# Editing a nanobody against Campylobacter acyl carrier protein

The target is acyl carrier protein from Campylobacter.

Target sequence: MSEAQILLSDIGRDDISEQELNLLDDGIIDSVDIIALVAAMQSRYGKDLDAKFLSAENFQSIAALNNMIKNAYGV

Starting nanobody, numbered sequentially along its chain: QVQLQESGGGSVQAGGSLKLSCAASGRTSSILSIGWFRQAPGQDREFVATINRGGRTEYADSVKGRFTISRDNAKNTGYLQMNSLKPEDTAVYYCAALARDSEDPGILVFYWGQGTQVTVSS

A model of the two together, with the target as the first chain:
């Protein structure tokens, strides 16, 4: 499983498909999920997500989440 | 900009209850969710609970069944009812809000309160 898939599973969202490209825009995830993901990232990687990564684009797909995680945490 | 002000912290014996409030002001229409985090001395900040404008909630496992988050949209205020408090709940509790940026709504911003101390003695 990718890092994003692990985090989504940790917040109870293992229902999300890798093929979805507009998670936030289509209402598949919402601001509750974003806060839960950011908290899960802090818990898993030991530091806060840098504010520069907080864009809606970064939360639109599993691929976008994985790219953000790589850039923010080096994984 | 959004400003957050916490209140309701204090000291209580184990088994007791407290209710925290978080009053939001400024561009409150941009707020997507209000939440609570806590930080004990020497530990990382920990997620507690969040609620969006539609009333959907999420809680950390450590507080489920004991804490209830709610909001009053007319007052732009979030609340955290904390019941069955334990010494492990001792921390500074921070209100947080996730909002869209006013100039670029594709950018998301966290706003933080200054924190309120909750102390639970055995």
């Amino acid at each position: 499983m990718s890092e994003a898939q692990i985090l989504l599973s940790d917040i109870g969202r293992d229902d999300i498909s890798e093929q979805e490209l507009n998670l936030l825009d289509d209402g598949i995830i919402d601001s509750v999920d974003i806060i839960a993901l950011v908290a899960a990232m802090q818990s898993r990687y030991g530091k806060d997500l840098d504010a520069k990564f907080l864009s809606a684009e970064n939360f639109q797909s599993i691929a976008a989440l994985n790219n953000m995680i790589k850039n923010a945490y080096g994984v | 900009q959004v400003q957050l002000q916490e209140s309701g912290g204090g000291s209580v014996q184990a088994g007791g209850s407290l209710k925290l409030s978080c009053a939001a002001s400024g561009r409150t229409s941009s707020i997507l969710s209000i939440g609570w985090f806590r930080q004990a001395p020497g530990q990382d900040r920990e997620f507690v609970a969040t609620i969006n404008r539609g009333g959907r909630t999420e809680y950390a496992d450590s507080v489920k069944g004991r804490f209830t988050i709610s909001r009053d949209n007319a007052k732009n205020t979030g609340y955290l009812q904390m019941n069955s408090l334990k010494p492990e709940d001792t921390a500074v509790y921070y209100c947080a809000a996730l909002a869209r940026d006013s100039e670029d709504p594709g950018i998301l911003v966290f706003y933080w309160g200054q924190g309120t101390q909750v102390t639970v003695s055995s």

All structures and binding outcomes here are computed predictions, with no measurements behind them.

## 1. Leu98→Tyr and Gly106→Ser

In the binder's CDR3, Leu98 rests against target Ser31, Ile34 and Ile35, while Gly106 shares a backbone hydrogen bond with target Ala56. Assessed against the target, this variant shows a large predicted loss in affinity. No reliable complex emerges, and neither edit can be blamed alone. The starting design stays.

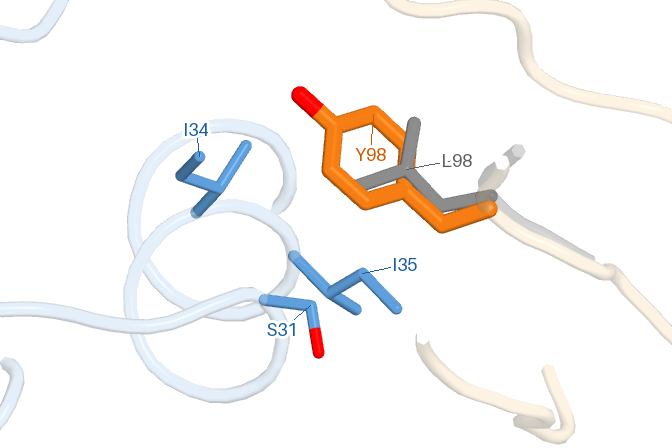
Leu98→Tyr, with the old side chain gray, the new one orange, and target Ser31, Ile34 and Ile35 blue. In every panel, a dashed line is a polar contact in that particular model; the text counts only contacts that most of the models share.

## 2. Ile51→Lys and Leu108→Ile

Ile51 in CDR2 grazes target Val32. Leu108 in CDR3 contacts target Ile34, Leu54 and Ser55, with a backbone hydrogen bond to Leu54. In this variant, the binder's predicted hold is much weaker.

Lys51 stays peripheral. Ile108 keeps the hydrogen bond but trades target Ile34 for Ala56, and binder Phe37 loses target Ile35. Branching near the backbone may fit poorly at 108, though the lysine could also contribute.

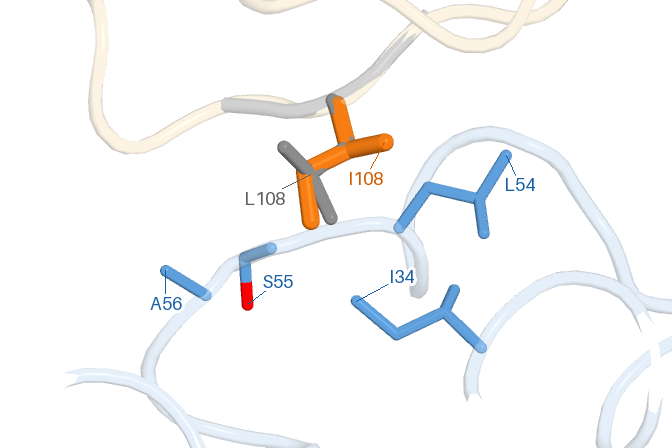
Leu108→Ile beside target Ile34, Leu54, Ser55 and Ala56.

## 3. Leu32→His

Leu32 in CDR1 lies against target Ser31 and hydrogen-bonds to it through its backbone. After this edit, the binder is expected to fall far below the best design so far in affinity. Its placement is uncertain, but a polar ring may be a poor substitute for leucine here.

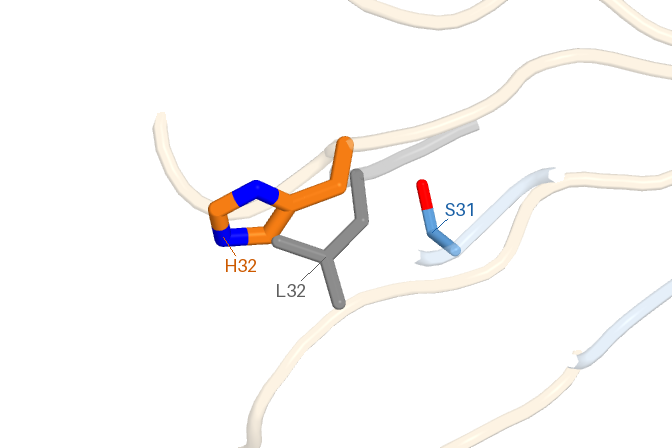
Leu32→His beside target Ser31.

## 4. Gly106→Asn

Binder Gly106 meets target Ala56 backbone to backbone. Predicted binding with asparagine holds about level. That bond persists, and Asn106 adds hydrogen bonds to the backbone of target Ala56 and Glu57. These may merely replace bonds to water. The edit is not kept.

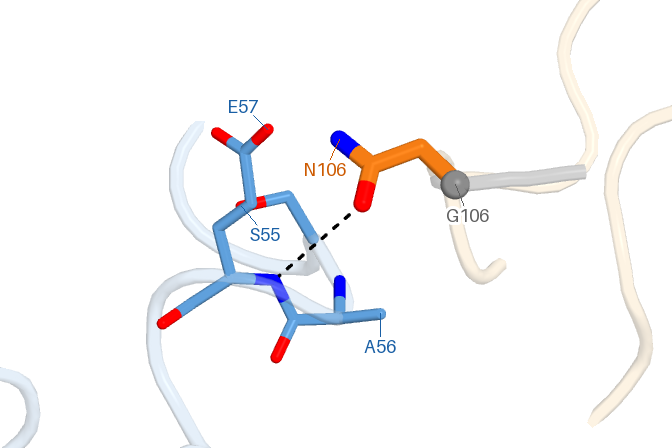
Gly106→Asn near target Ser55, Ala56 and Glu57.

## 5. Thr50→Val and Leu108→Lys

Thr50 in CDR2 touches target Val32 and Ile35, and binder Leu108 touches target Ile34, Leu54 and Ser55. The affinity prediction is sharply down. The model finds no convincing arrangement. Burying lysine's charge among nonpolar residues could be costly, as could losing the threonine hydroxyl.

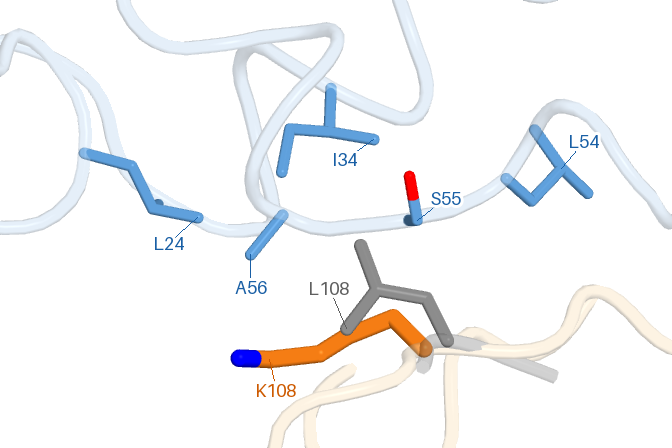
Leu108→Lys among target Leu24, Ile34, Leu54, Ser55 and Ala56.

## 6. Leu108→Val

Binder Leu108, which reaches target Ile34 and Leu54, now changes alone. The variant shows a large computed loss in affinity. With no dependable structure, one inference is that valine is too short, or branches too early, to fill this space.

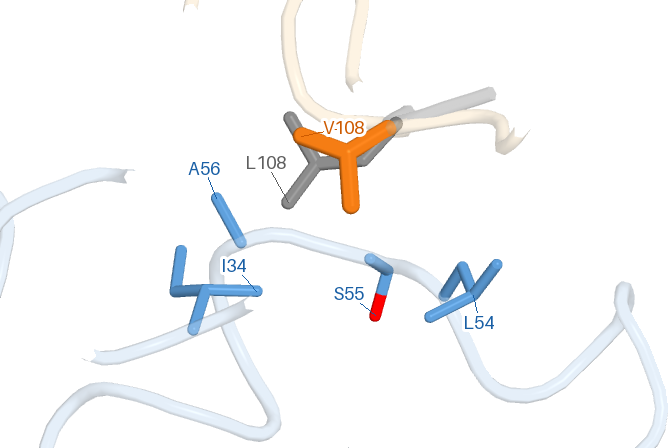
Leu108→Val beside target Ile34, Leu54, Ser55 and Ala56.

## 7. Thr50→Arg

Binder Thr50 sits against Val32 and Ile35 on a target helix. With arginine, the modelled hold is far weaker. The binder cannot be placed reliably, perhaps because a long, charged side chain crowds this nonpolar spot.

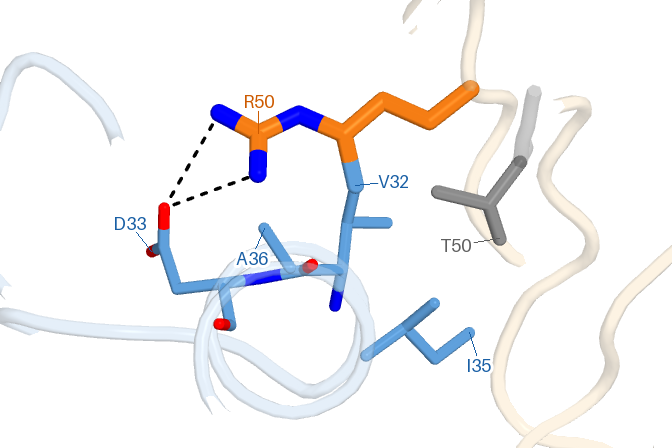
Thr50→Arg near target Val32, Asp33, Ile35 and Ala36.

## 8. Leu32→Ile and Phe110→His

Binder Leu32 touches target Ser31, while Phe110 in CDR3 covers target Ile35, Val38 and Leu54. After both edits, expected affinity drops far below that of the best design so far. The geometry is unresolved. Histidine may be too polar for that hydrophobic patch, but the edits cannot be separated.

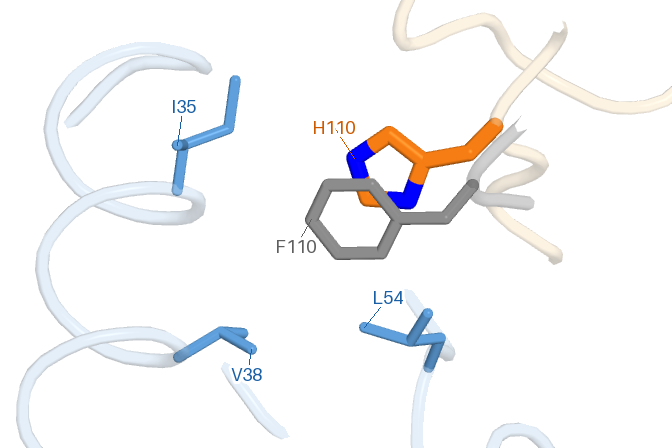
Phe110→His beside target Ile35, Val38 and Leu54.

## 9. Leu98→Asn

Binder Leu98 lies on target Ser31, Ile34 and Ile35. Predicted binding with asparagine worsens greatly, and no trustworthy complex results. Asparagine is roughly leucine's shape, so the likely problem is a polar amide facing the isoleucines.

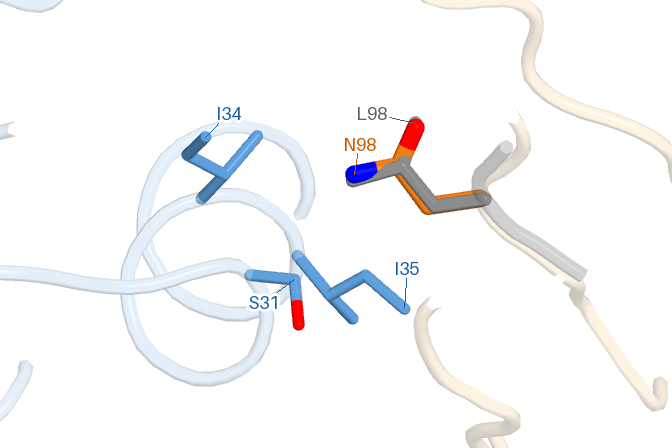
Leu98→Asn beside target Ser31, Ile34 and Ile35.

## 10. Asn52→Lys and Arg56→Leu

In CDR2, Asn52 hydrogen-bonds to target Asp30, and Arg56 forms salt bridges with target Asp30 and Asp33. Both touch target Val32. Computed affinity is steeply down.

The new contacts are uncertain. Leucine cannot form salt bridges, and lysine may not reproduce asparagine's hydrogen bond, so either could be responsible. The starting design is still the best design so far.

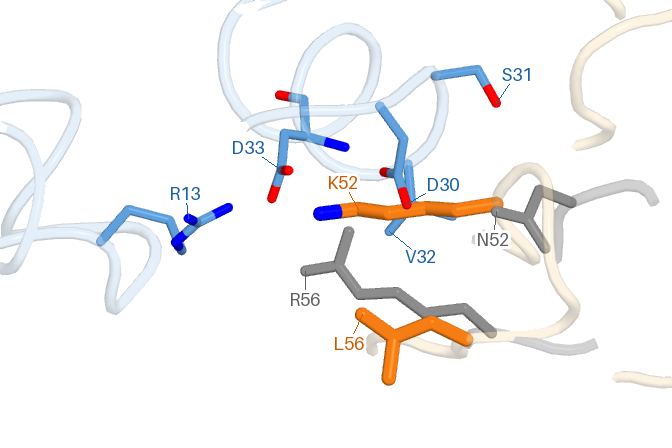
Asn52→Lys and Arg56→Leu, laid onto the earlier design's pose, near target Arg13, Asp30, Ser31, Val32 and Asp33.

## 11. Leu98→Phe

Binder Leu98 contacts target Ser31, Ile34 and Ile35. Against the target, the phenylalanine variant shows a predicted gain in affinity, and the edit is carried forward.

Phe98 touches the same residues, probably covering them more fully, although binder Phe37 loses target Ile35 and binder Leu108 loses target Ile34. Since a ring fits, the loss in variant 1 may reflect tyrosine's hydroxyl or the accompanying Ser106.

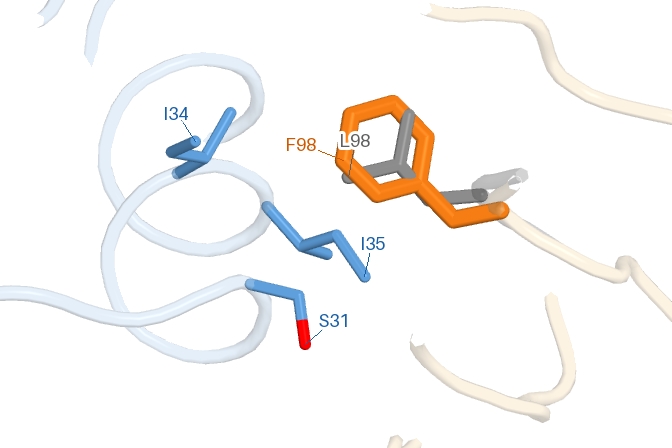
Leu98→Phe beside target Ser31, Ile34 and Ile35.

## 12. Leu108→Phe

Binder Leu108 now rests only on target Leu54 and Ser55. In this variant, the predicted hold is stronger, and Phe108 joins Phe98 in the best design so far.

Phe108 retains those contacts and the backbone bond while reaching target Leu24, Ile34 and Ala56. Binder Ile107 also settles against target Ser55. The ring likely fills a hydrophobic hollow that leucine leaves partly empty.

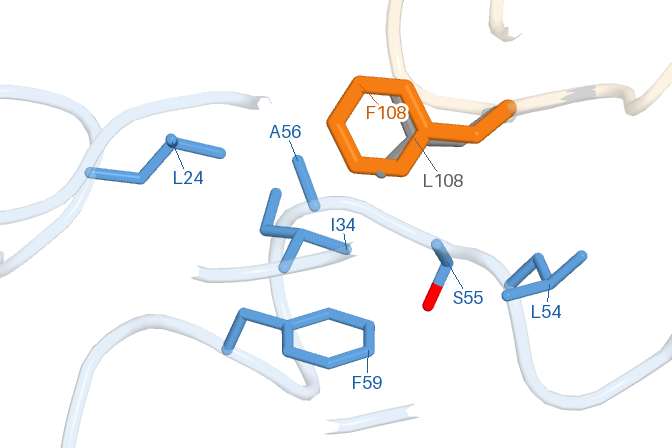
Leu108→Phe among target Leu24, Ile34, Leu54, Ser55, Ala56 and Phe59.

## 13. Arg56→Lys

Binder Arg56 pairs with target Asp30 and Asp33, close to the positive charge of target Arg13. After the edit, the binder is expected to show a large loss in affinity.

Lys56 keeps the salt bridges and remains near Arg13, but binder Asn52 loses its hydrogen bond to target Asp30. Charge alone seems insufficient: arginine's flat guanidinium group may organize the surrounding polar contacts.

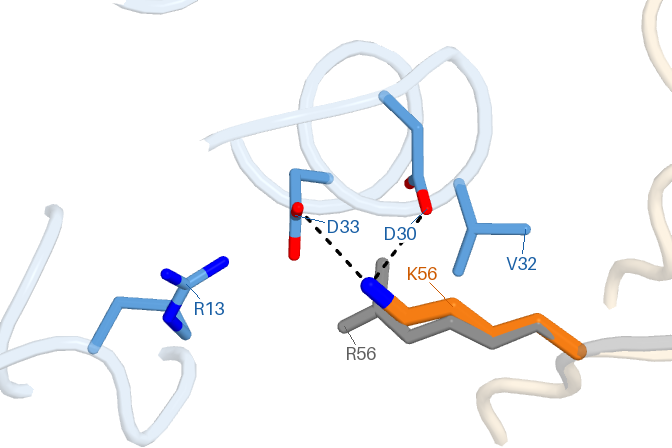
Arg56→Lys near target Arg13, Asp30, Val32 and Asp33.

## 14. Leu32→Asn

Binder Leu32 still leans on target Ser31, now without the backbone bond. Modelled binding with asparagine worsens markedly. Asn32 hardly reaches the serine, suggesting that leucine's nonpolar bulk maintains the contact or supports the shape of CDR1.

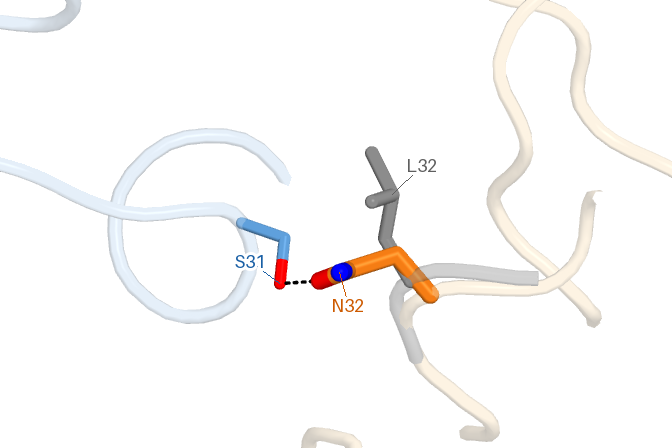
Leu32→Asn beside target Ser31.

## 15. Asn52→His and Phe108→Tyr

Binder Asn52 hydrogen-bonds to target Asp30, and binder Phe108 nestles among target Leu24, Ile34 and Leu54. The affinity prediction is far down.

Tyr108 keeps phenylalanine's contacts, whereas His52 loses the hydrogen bond and only brushes target Ser31 and Val32. Binder Arg56 stops packing against target Asp30, and binder Glu58 gains contact with Val32. The disturbed polar network is a plausible cause, but a buried tyrosine hydroxyl could also be costly.

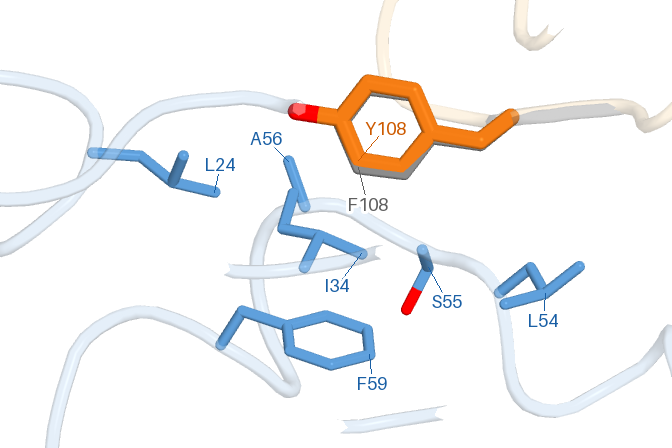
Phe108→Tyr among target Leu24, Ile34, Leu54, Ser55, Ala56 and Phe59.

## 16. Glu58→Met and Gly106→Asn

Glu58 in CDR2 skims target Val32 and Ala36, while binder Gly106 bonds to the backbone of target Ala56. This variant shows a computed gain in affinity, and both edits are kept.

Met58 lies snugly against Val32 and Ala36, and Asn106 simply preserves the backbone bond. Gly106→Asn alone is about neutral in the starting design, so methionine is the likelier contributor, perhaps by adding nonpolar contact and removing a negative charge near an acidic surface.

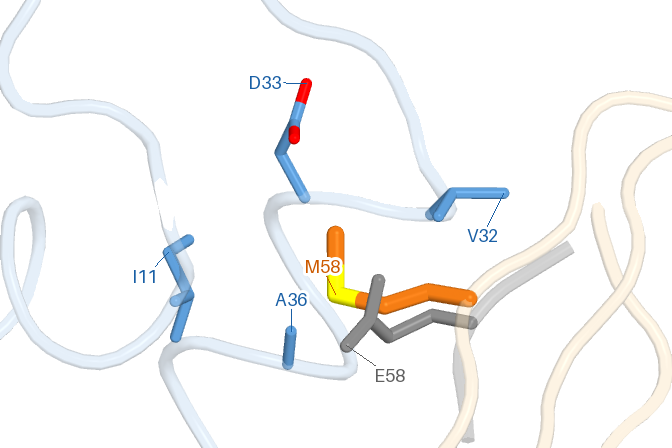
Glu58→Met near target Ile11, Val32, Asp33 and Ala36.

## 17. Phe98→Gly

Binder Phe98 covers target Ser31, Ile34 and Ile35. With glycine, the predicted hold is much weaker, so phenylalanine stays. Gly98 scarcely meets Ile35, and although binder Phe37 gains target Ala39, removing the ring probably leaves a cavity.

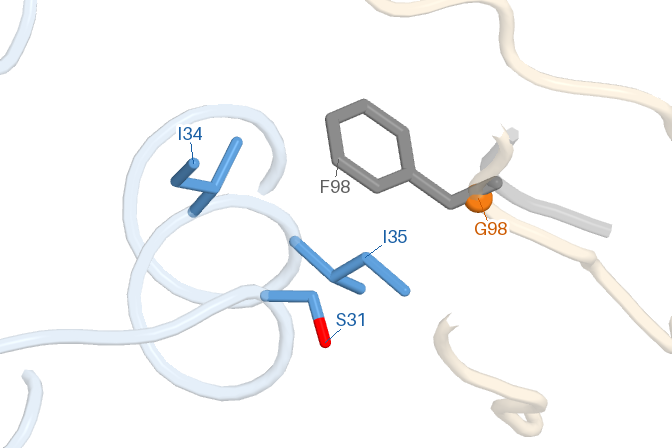
Phe98→Gly beside target Ser31, Ile34 and Ile35.

## The final design and what the target wants

The best design overall carries Glu58→Met, Leu98→Phe, Gly106→Asn and Leu108→Phe. It is predicted to bind far better than the starting design, with a confidently modelled interface.

Final sequence: QVQLQESGGGSVQAGGSLKLSCAASGRTSSILSIGWFRQAPGQDREFVATINRGGRTMYADSVKGRFTISRDNAKNTGYLQMNSLKPEDTAVYYCAAFARDSEDPNIFVFYWGQGTQVTVSS

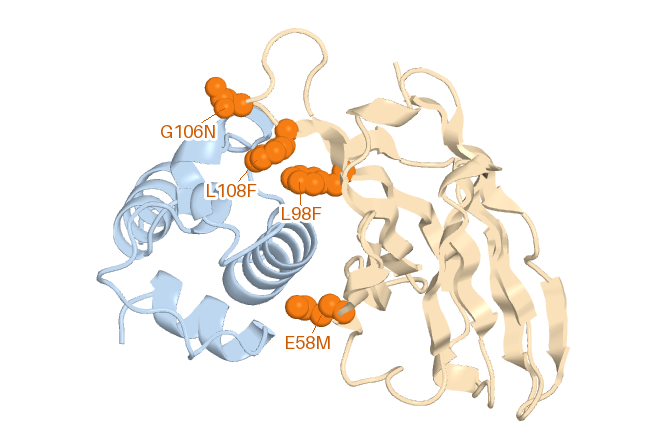
The final complex, with the target pale blue, the binder pale orange and the changed side chains as orange spheres.

The predictions favor hydrophobic coverage of target Ile34, Ile35 and Leu54, with phenylalanine at binder positions 98 and 108 and Phe110 alongside. Backbone hydrogen bonds from binder 108 and 106 tie CDR3 to target Leu54 and Ala56, and either glycine or asparagine serves at 106.

Around target Val32, they favor compact Thr50 and probably nonpolar Met58 on the binder. Target Asp30 and Asp33 are best met by binder Asn52 and Arg56 together, and target Ser31 by binder Leu32, with Ser33 supplying a hydrogen bond.

On the binder, the predictions argue against asparagine or glycine at 98, valine at 108, polar replacements at 32, arginine at 50 and even lysine at 56. Tyrosine at 98 or 108 and histidine at 52 or 110 are suspect too, though each appears only alongside another edit.